User: The target is the CRISPR-associated endoribonuclease Cas2 from Campylobacter.

Target sequence: MRYLICYDIENSKNRTKLFERLKDFGLLAVQKSVFYGELSRADKLAIKELLSKYCAKSDKAIIASVNLDFNDTLGYTKECFESKIYEII

Starting nanobody, numbered sequentially along the chain: QVQLVESGGGLVQAGDSLRLSCAASGRTDSILVVAWFRQAPGKEREFVAAIGWSLGSTYYADSVRGRFTISKDNAKNTVNLRMNSLKSEDTAIYYCAAIGDGYRGNLEKPERYVYWGQGTQVTVSS

Here is the predicted structure of the unmutated complex.
């Protein structure tokens, strides 16, 4: 299943660490604090734990299941989203 | 730098309940997820259940859903697996395992886990 992960984190060290960890999961950084990709339900559990670890009390984050249509995007190439095909296996 | 120690295994009869415990020590603040795996003789390690270290969200294999409950005691840094309605097919060595910050996905695969306990035997007789 495909997800958008969005976060609003004030502390810059925590924000940088979370960014690196989400890349380690193989998620695509589509905006400064927005990631996109495919996660199993089990791996989604781990993403929630990462968000909890790096978000302070005042920080916010969203994990949303999405159907992302490339035609509804601006400023992206189609190739930005197609690299996930060979990682599914 | 995380140590995991399982306990609570034993011999029980089909239909009985059993509670396994996994005590975590060391750098427990680095733990992201704790999971239970099991390995029956001649078979590969099989995912059983997982719990998020901080939030307590749970995930179960289909074969145990509704019968097993994973939980965490935050005061003791201990993850428990309560196993109800045990069947002979539940006979296995049960392992506690953990992943940390550097984990790269696929929570159900045993090769993704960095820290492992020694295992505890559960035997379910008919």

All structures and outcomes here are computed predictions, with no binding measurements behind them.

What happens with L32Y and V114I in the binder?

Reply: Predicted affinity falls sharply. In CDR1, L32 rests against the target's A46, E49 and L50. The larger tyrosine keeps L50 and reaches K53 but leaves the others, and binder D101 loses its hydrogen bond to target Y54. Position 114 makes no lasting target contact with either side chain. The starting nanobody remains the incumbent, the best design so far.

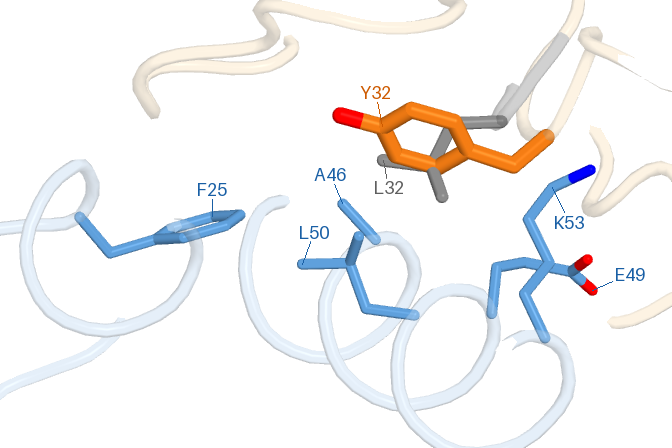
L32Y, with the old side chain gray, the new one orange, and target residues including A46, E49, L50 and K53 blue. Dashes in these pictures mark polar contacts in a single prediction; the text counts only contacts that most of the models share.

User: What about G52A, D101E and G105P together?

Reply: Predicted affinity falls. Where the glycines only graze the target, A52 meets its L45 and E49, and P105 its F25. E101 keeps the hydrogen bond to target Y54 but trades the K53 salt bridge for contact with R21. Target E49 gains a hydrogen bond from binder S54 and loses a backbone one with W53. No single substitution can be blamed.

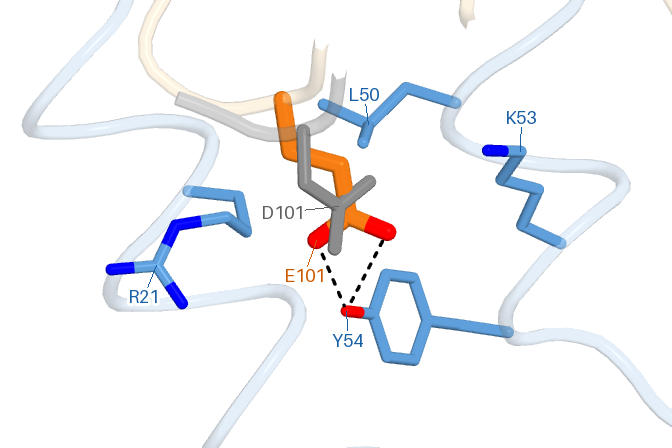
D101E beside target R21, L50, K53 and Y54.

User: And L32Y alone?

Reply: It brings a large fall in predicted affinity. Tyrosine again gives up target A46 and E49 for K53, while binder D101 loses its packing against K53 and its bond to Y54. The ring may be crowding the aspartate. Evidently the earlier loss does not require V114I.

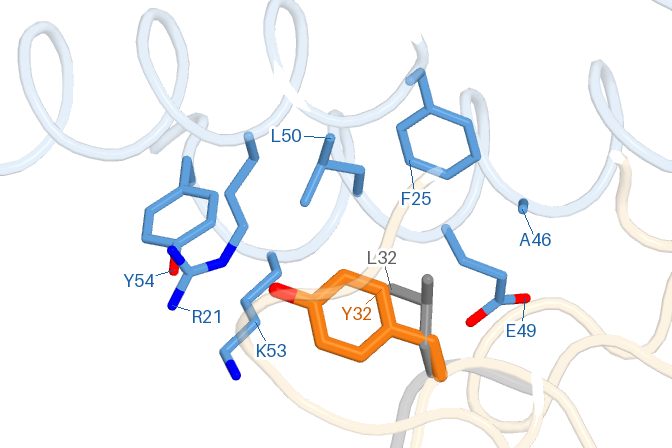
L32Y among target residues including A46, E49, L50, K53 and Y54.

User: How does D101E fare by itself?

Reply: Predicted affinity is essentially unchanged, and the incumbent stays. The longer acid in CDR3 still touches target K53 and Y54 and hydrogen-bonds to Y54, but the salt bridge with K53 disappears. That bridge may contribute little here.

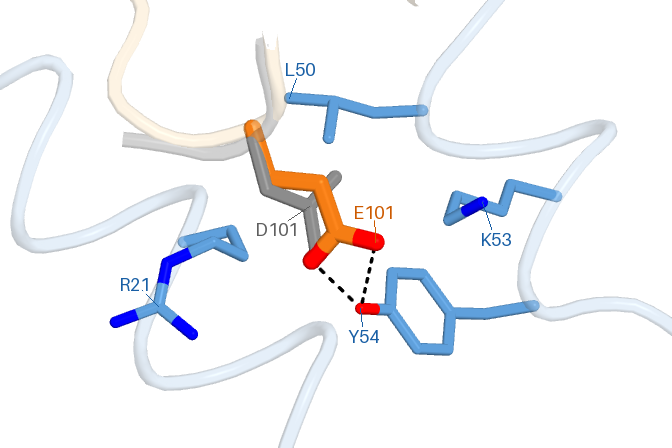
D101E with target R21, L50, K53 and Y54.

User: What do S54V, L55E and D101Y do?

Reply: This design's predicted affinity falls. V54 and E55 keep their backbone hydrogen bonds to target E49. E55 adds a hydrogen bond to target S52 but loses leucine's packing against K48 and E49. Y101 gains target L50 and a backbone bond to R21, at the expense of the K53 salt bridge and Y54 hydrogen bond. An acid near E49 may be unwelcome, though that effect is not isolated.

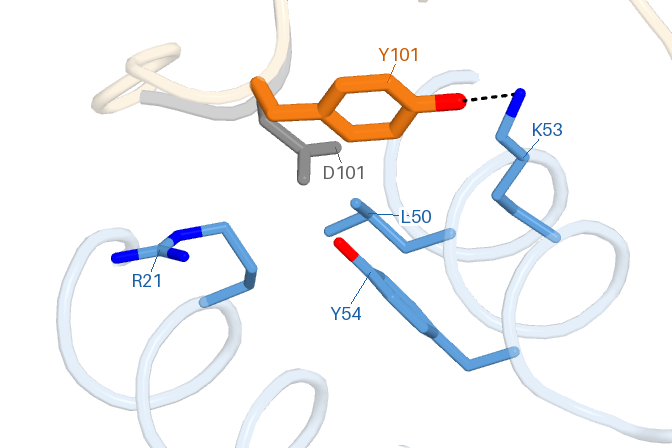
D101Y near target R21, L50, K53 and Y54.

User: What about L32Y with Y103F and G105P?

Reply: Predicted affinity rises, and this design becomes the incumbent. Y103 contacts only target F25, whereas F103 also reaches A46, I47 and L50. Removing the hydroxyl plausibly lets the ring settle into this nonpolar patch. P105 leans on target F25, and Y32 lies along E49, L50 and K53.

Elsewhere, binder S54 gains a hydrogen bond to target E49, and binder E108 bonds to target S40 and the A42 backbone. D101 leaves target K53 and Y54 and pairs with R21. Since L32Y alone is harmful, its partners probably offset or accommodate it, but their shares are unknown.

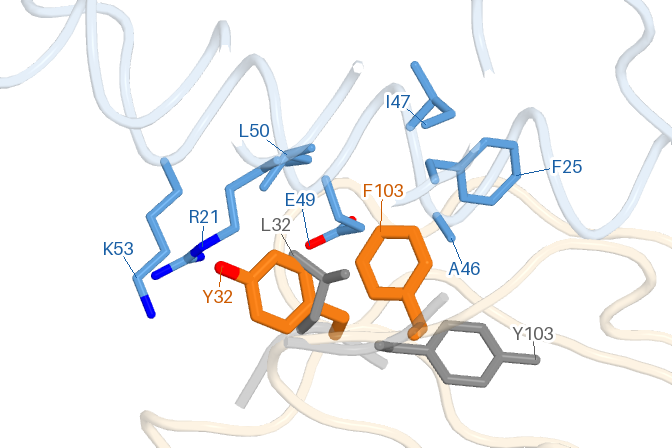
L32Y and Y103F against target residues including F25, A46, I47, L50 and K53.

User: On that incumbent, what does D101S do?

Reply: Predicted affinity falls steeply. D101 forms a salt bridge with target R21, which a short, neutral serine cannot replace, and the variant has no reliable binding arrangement. A negative charge here appears important in this background.

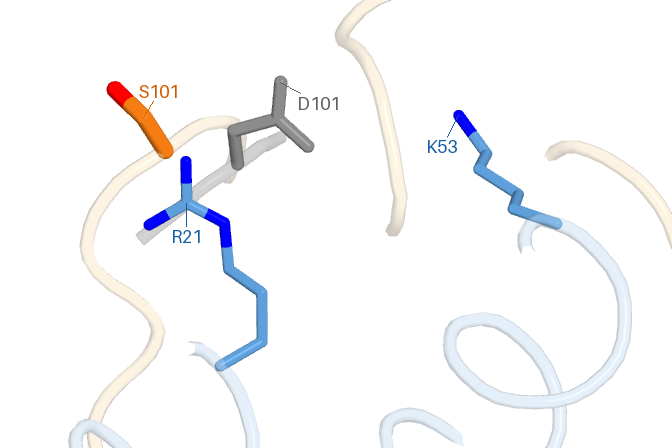
D101S with target R21 and K53.

User: And Y32R, D101E and P105F?

Reply: There is a large fall in predicted affinity. The binder's placement is too uncertain to read new contacts. Arginine would put a positive charge near target K53, where Y32 lies, and phenylalanine would add bulk where P105 meets target F25. E101 retains the charge that pairs with target R21, so the other substitutions seem likelier causes.

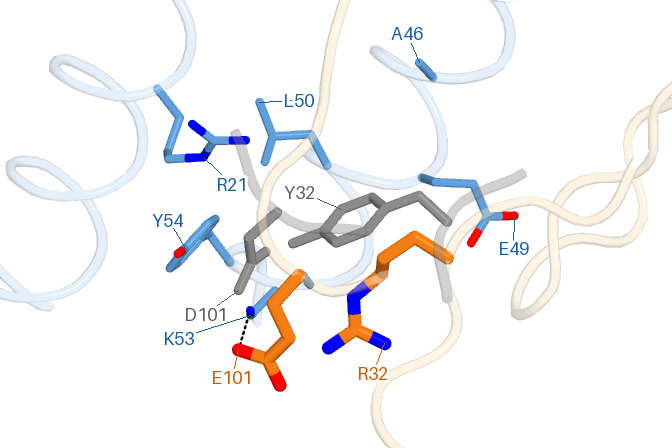
Y32R and D101E near target residues including R21, E49, L50 and K53.

User: What comes of Y32F, S54Y and S57H?

Reply: Predicted affinity falls a long way. F32 touches the same target residues as tyrosine, but CDR2 loses polar contacts. Binder Y54 keeps only the backbone bond to target E49, and H57 merely brushes target L45 and K48, whereas serine hydrogen-bonds to K48. Small hydroxyl side chains may suit these charged neighbours better than rings, although a cost from Y32F remains possible.

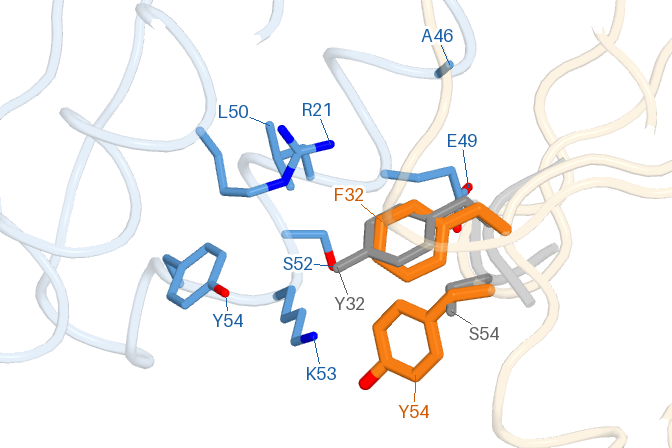
Y32F and S54Y beside target residues including E49, L50, S52 and K53.

User: What does F103R do alone?

Reply: Predicted affinity falls sharply. F103 sits among target F25, A46, I47 and L50, and with arginine no dependable complex emerges. Burying a charge among these nonpolar residues would be costly, which fits the idea that even tyrosine's hydroxyl limits access to them.

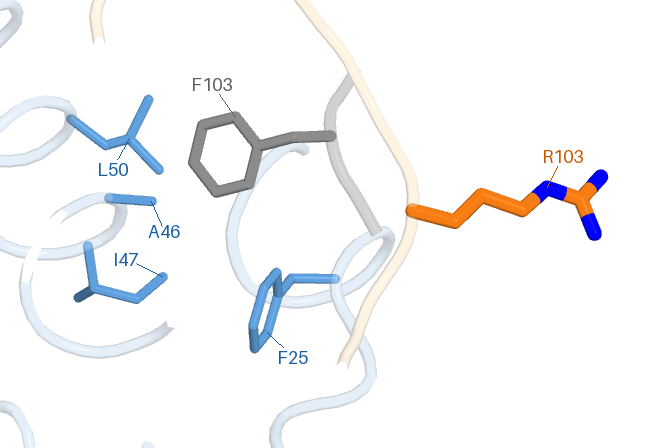
F103R laid onto the earlier design's pose, with target F25, A46, I47 and L50.

User: How about V33G and W53Y?

Reply: The pair causes a steep fall in predicted affinity, with no trustworthy binding mode. Glycine removes the side chain that touches target A46 and may loosen CDR1. W53 bonds to target E49 through the backbone, which tyrosine could also do, so the contacts do not explain any cost there.

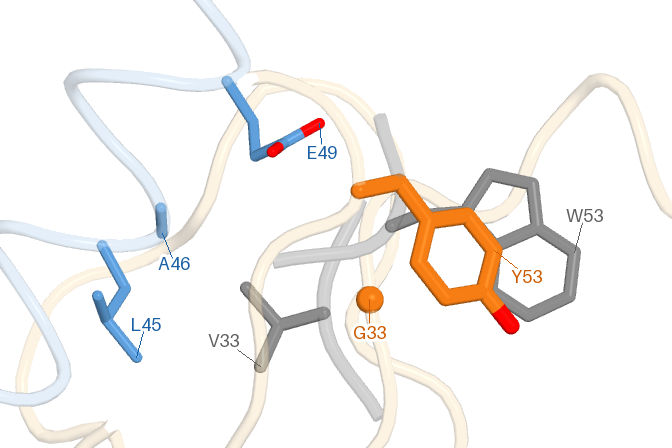
V33G and W53Y laid onto the earlier design's pose, with target L45, A46 and E49.

User: What happens with L55Y, S57F and L107W?

Reply: Predicted affinity falls far below the incumbent's. Y55 preserves leucine's contacts, but F57 exchanges the hydrogen bond to target K48 for packing against L45 and E49. W107 stays on target A42 and bonds to its backbone, losing the bond to D43. Meanwhile, binder V33, D101 and F103 lose target A46, R21 and I47, respectively, suggesting that the added bulk shifts the wider interface.

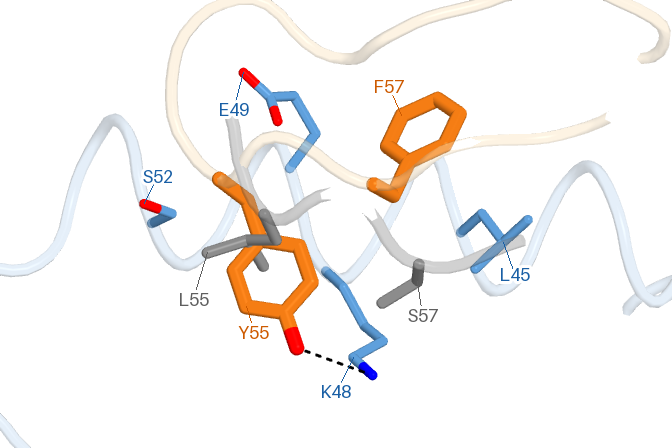
L55Y and S57F along target L45, K48, E49 and S52.

User: And Y32F, A50G and E108D?

Reply: Predicted affinity falls heavily, and the binder cannot be placed with confidence. E108 hydrogen-bonds to target S40 and the A42 backbone, which a shorter aspartate might not reach. Binder A50 hardly meets target L45, though glycine could make CDR2 less stable. Y32F removes a hydroxyl near target K53, but again is not tested alone.

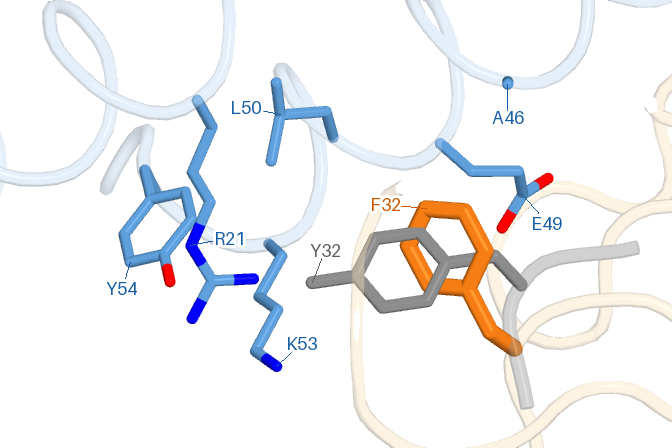
Y32F with target residues including E49, L50 and K53.

User: What does D101E alone do on the current incumbent?

Reply: Predicted affinity rises, making this the new incumbent. Glutamate keeps the salt bridge with target R21, adds packing against R21, L50 and Y54, and hydrogen-bonds to Y54. Its extra methylene apparently lets it engage R21 and Y54 together. The same substitution is neutral in the starting nanobody, where it forms no R21 bridge, so its value depends on its surroundings.

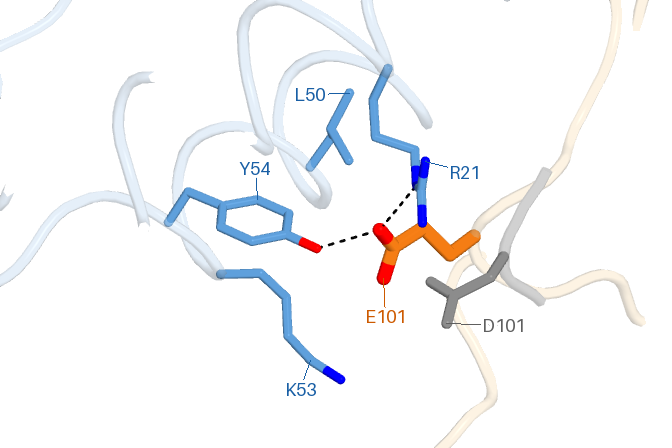
D101E among target R21, L50, K53 and Y54.

User: What about L55F, P105G and L107A?

Reply: A large fall in predicted affinity follows. F55 loses leucine's packing against target E49, while A107 retains target A42 and D43. G105 only skims target F25, where proline makes firm contact. Binder E101 also loses its packing against target R21 and L50 and its bond to Y54. Proline's rigidity may help hold CDR3 in position, but this combination cannot establish that.

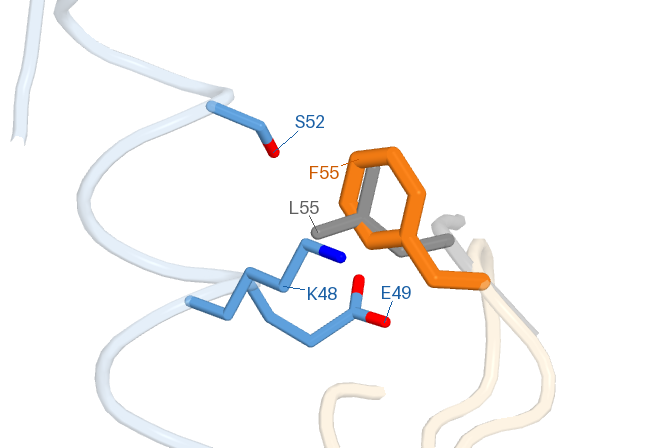
L55F beside target K48, E49 and S52.

User: How do G52A and Y59V fare?

Reply: Predicted affinity rises, and both CDR2 substitutions join the incumbent. A52 fits against target L45 and E49, which glycine scarcely reaches. V59 keeps tyrosine's contacts with target R41 and A42 and adds L45. Target R41 gains a backbone hydrogen bond with binder Y60 and a salt bridge with binder D62, perhaps because the smaller valine lets the framework approach.

Binder S54 also gains a hydrogen bond to target K53. In exchange, target E49 loses its W53 bond and L55 packing, and target K48 loses its S57 bond. The credit belongs to the pair, as neither is tested alone.

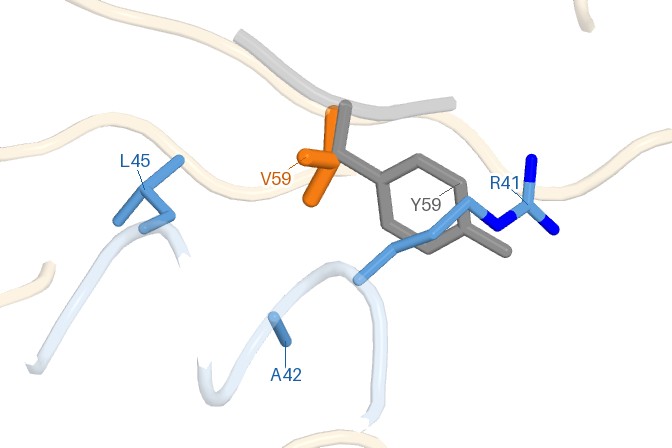
Y59V with target R41, A42 and L45.

User: What do V33W, A52M and L107K do?

Reply: Predicted affinity falls sharply, leaving no credible bound arrangement. V33 and A52 both sit against target L45, where much larger side chains probably cannot fit. Lysine also replaces leucine's nonpolar contact with target A42 by a charged group. Any of these could contribute.

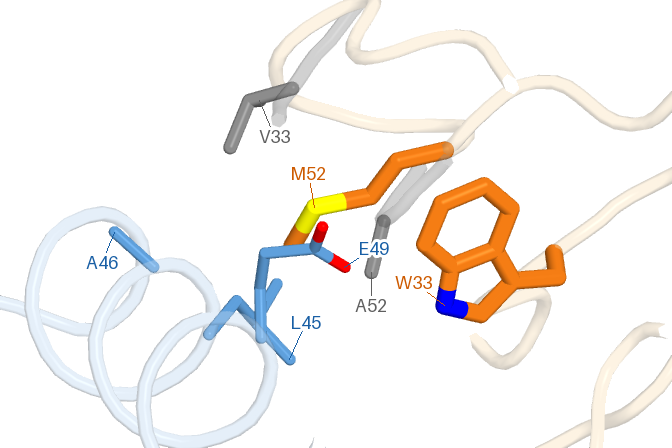
A52M and V33W near target L45, A46 and E49.

User: Which design is best overall?

Reply: The incumbent carrying L32Y, G52A, Y59V, D101E, Y103F and G105P, whose predicted affinity is far above the starting nanobody's and whose interface is modelled with confidence.

Its sequence: QVQLVESGGGLVQAGDSLRLSCAASGRTDSIYVVAWFRQAPGKEREFVAAIAWSLGSTVYADSVRGRFTISKDNAKNTVNLRMNSLKSEDTAIYYCAAIGEGFRPNLEKPERYVYWGQGTQVTVSS

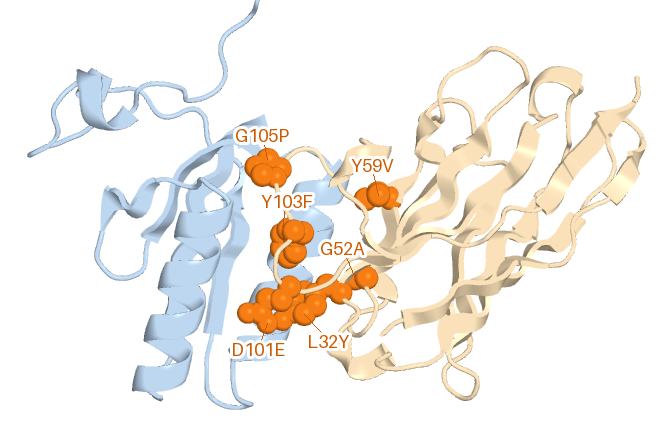
The whole final complex, with the target pale blue, the binder pale orange and side chains that differ from the start as orange spheres.

User: What does this target want from a binder?

Reply: The predictions favor a nonpolar aromatic ring at binder position 103, covering target F25, A46, I47 and L50, together with an acid at 101 long enough to join target R21 and Y54. Single substitutions support both preferences.

The rest is inferred from combinations and contacts. Proline at 105 suits target F25, and tyrosine at 32 appears in favored designs only alongside F103 and P105. Compact nonpolar residues at 33, 52 and 59 surround target L45. Binder S54 and L55 hold the helical stretch around target E49. Binder N106, L107 and E108 engage target S40 through D43, while framework Y60 and D62 meet target R41.

The predictions disfavor arginine at 103 and serine at 101, as well as combinations that put bulky side chains at 33, 52, 54 or 57, or introduce glycine at 33, 50 or 105. They also favor retesting a substitution once its neighbours change, because the same side chain can then reach different partners.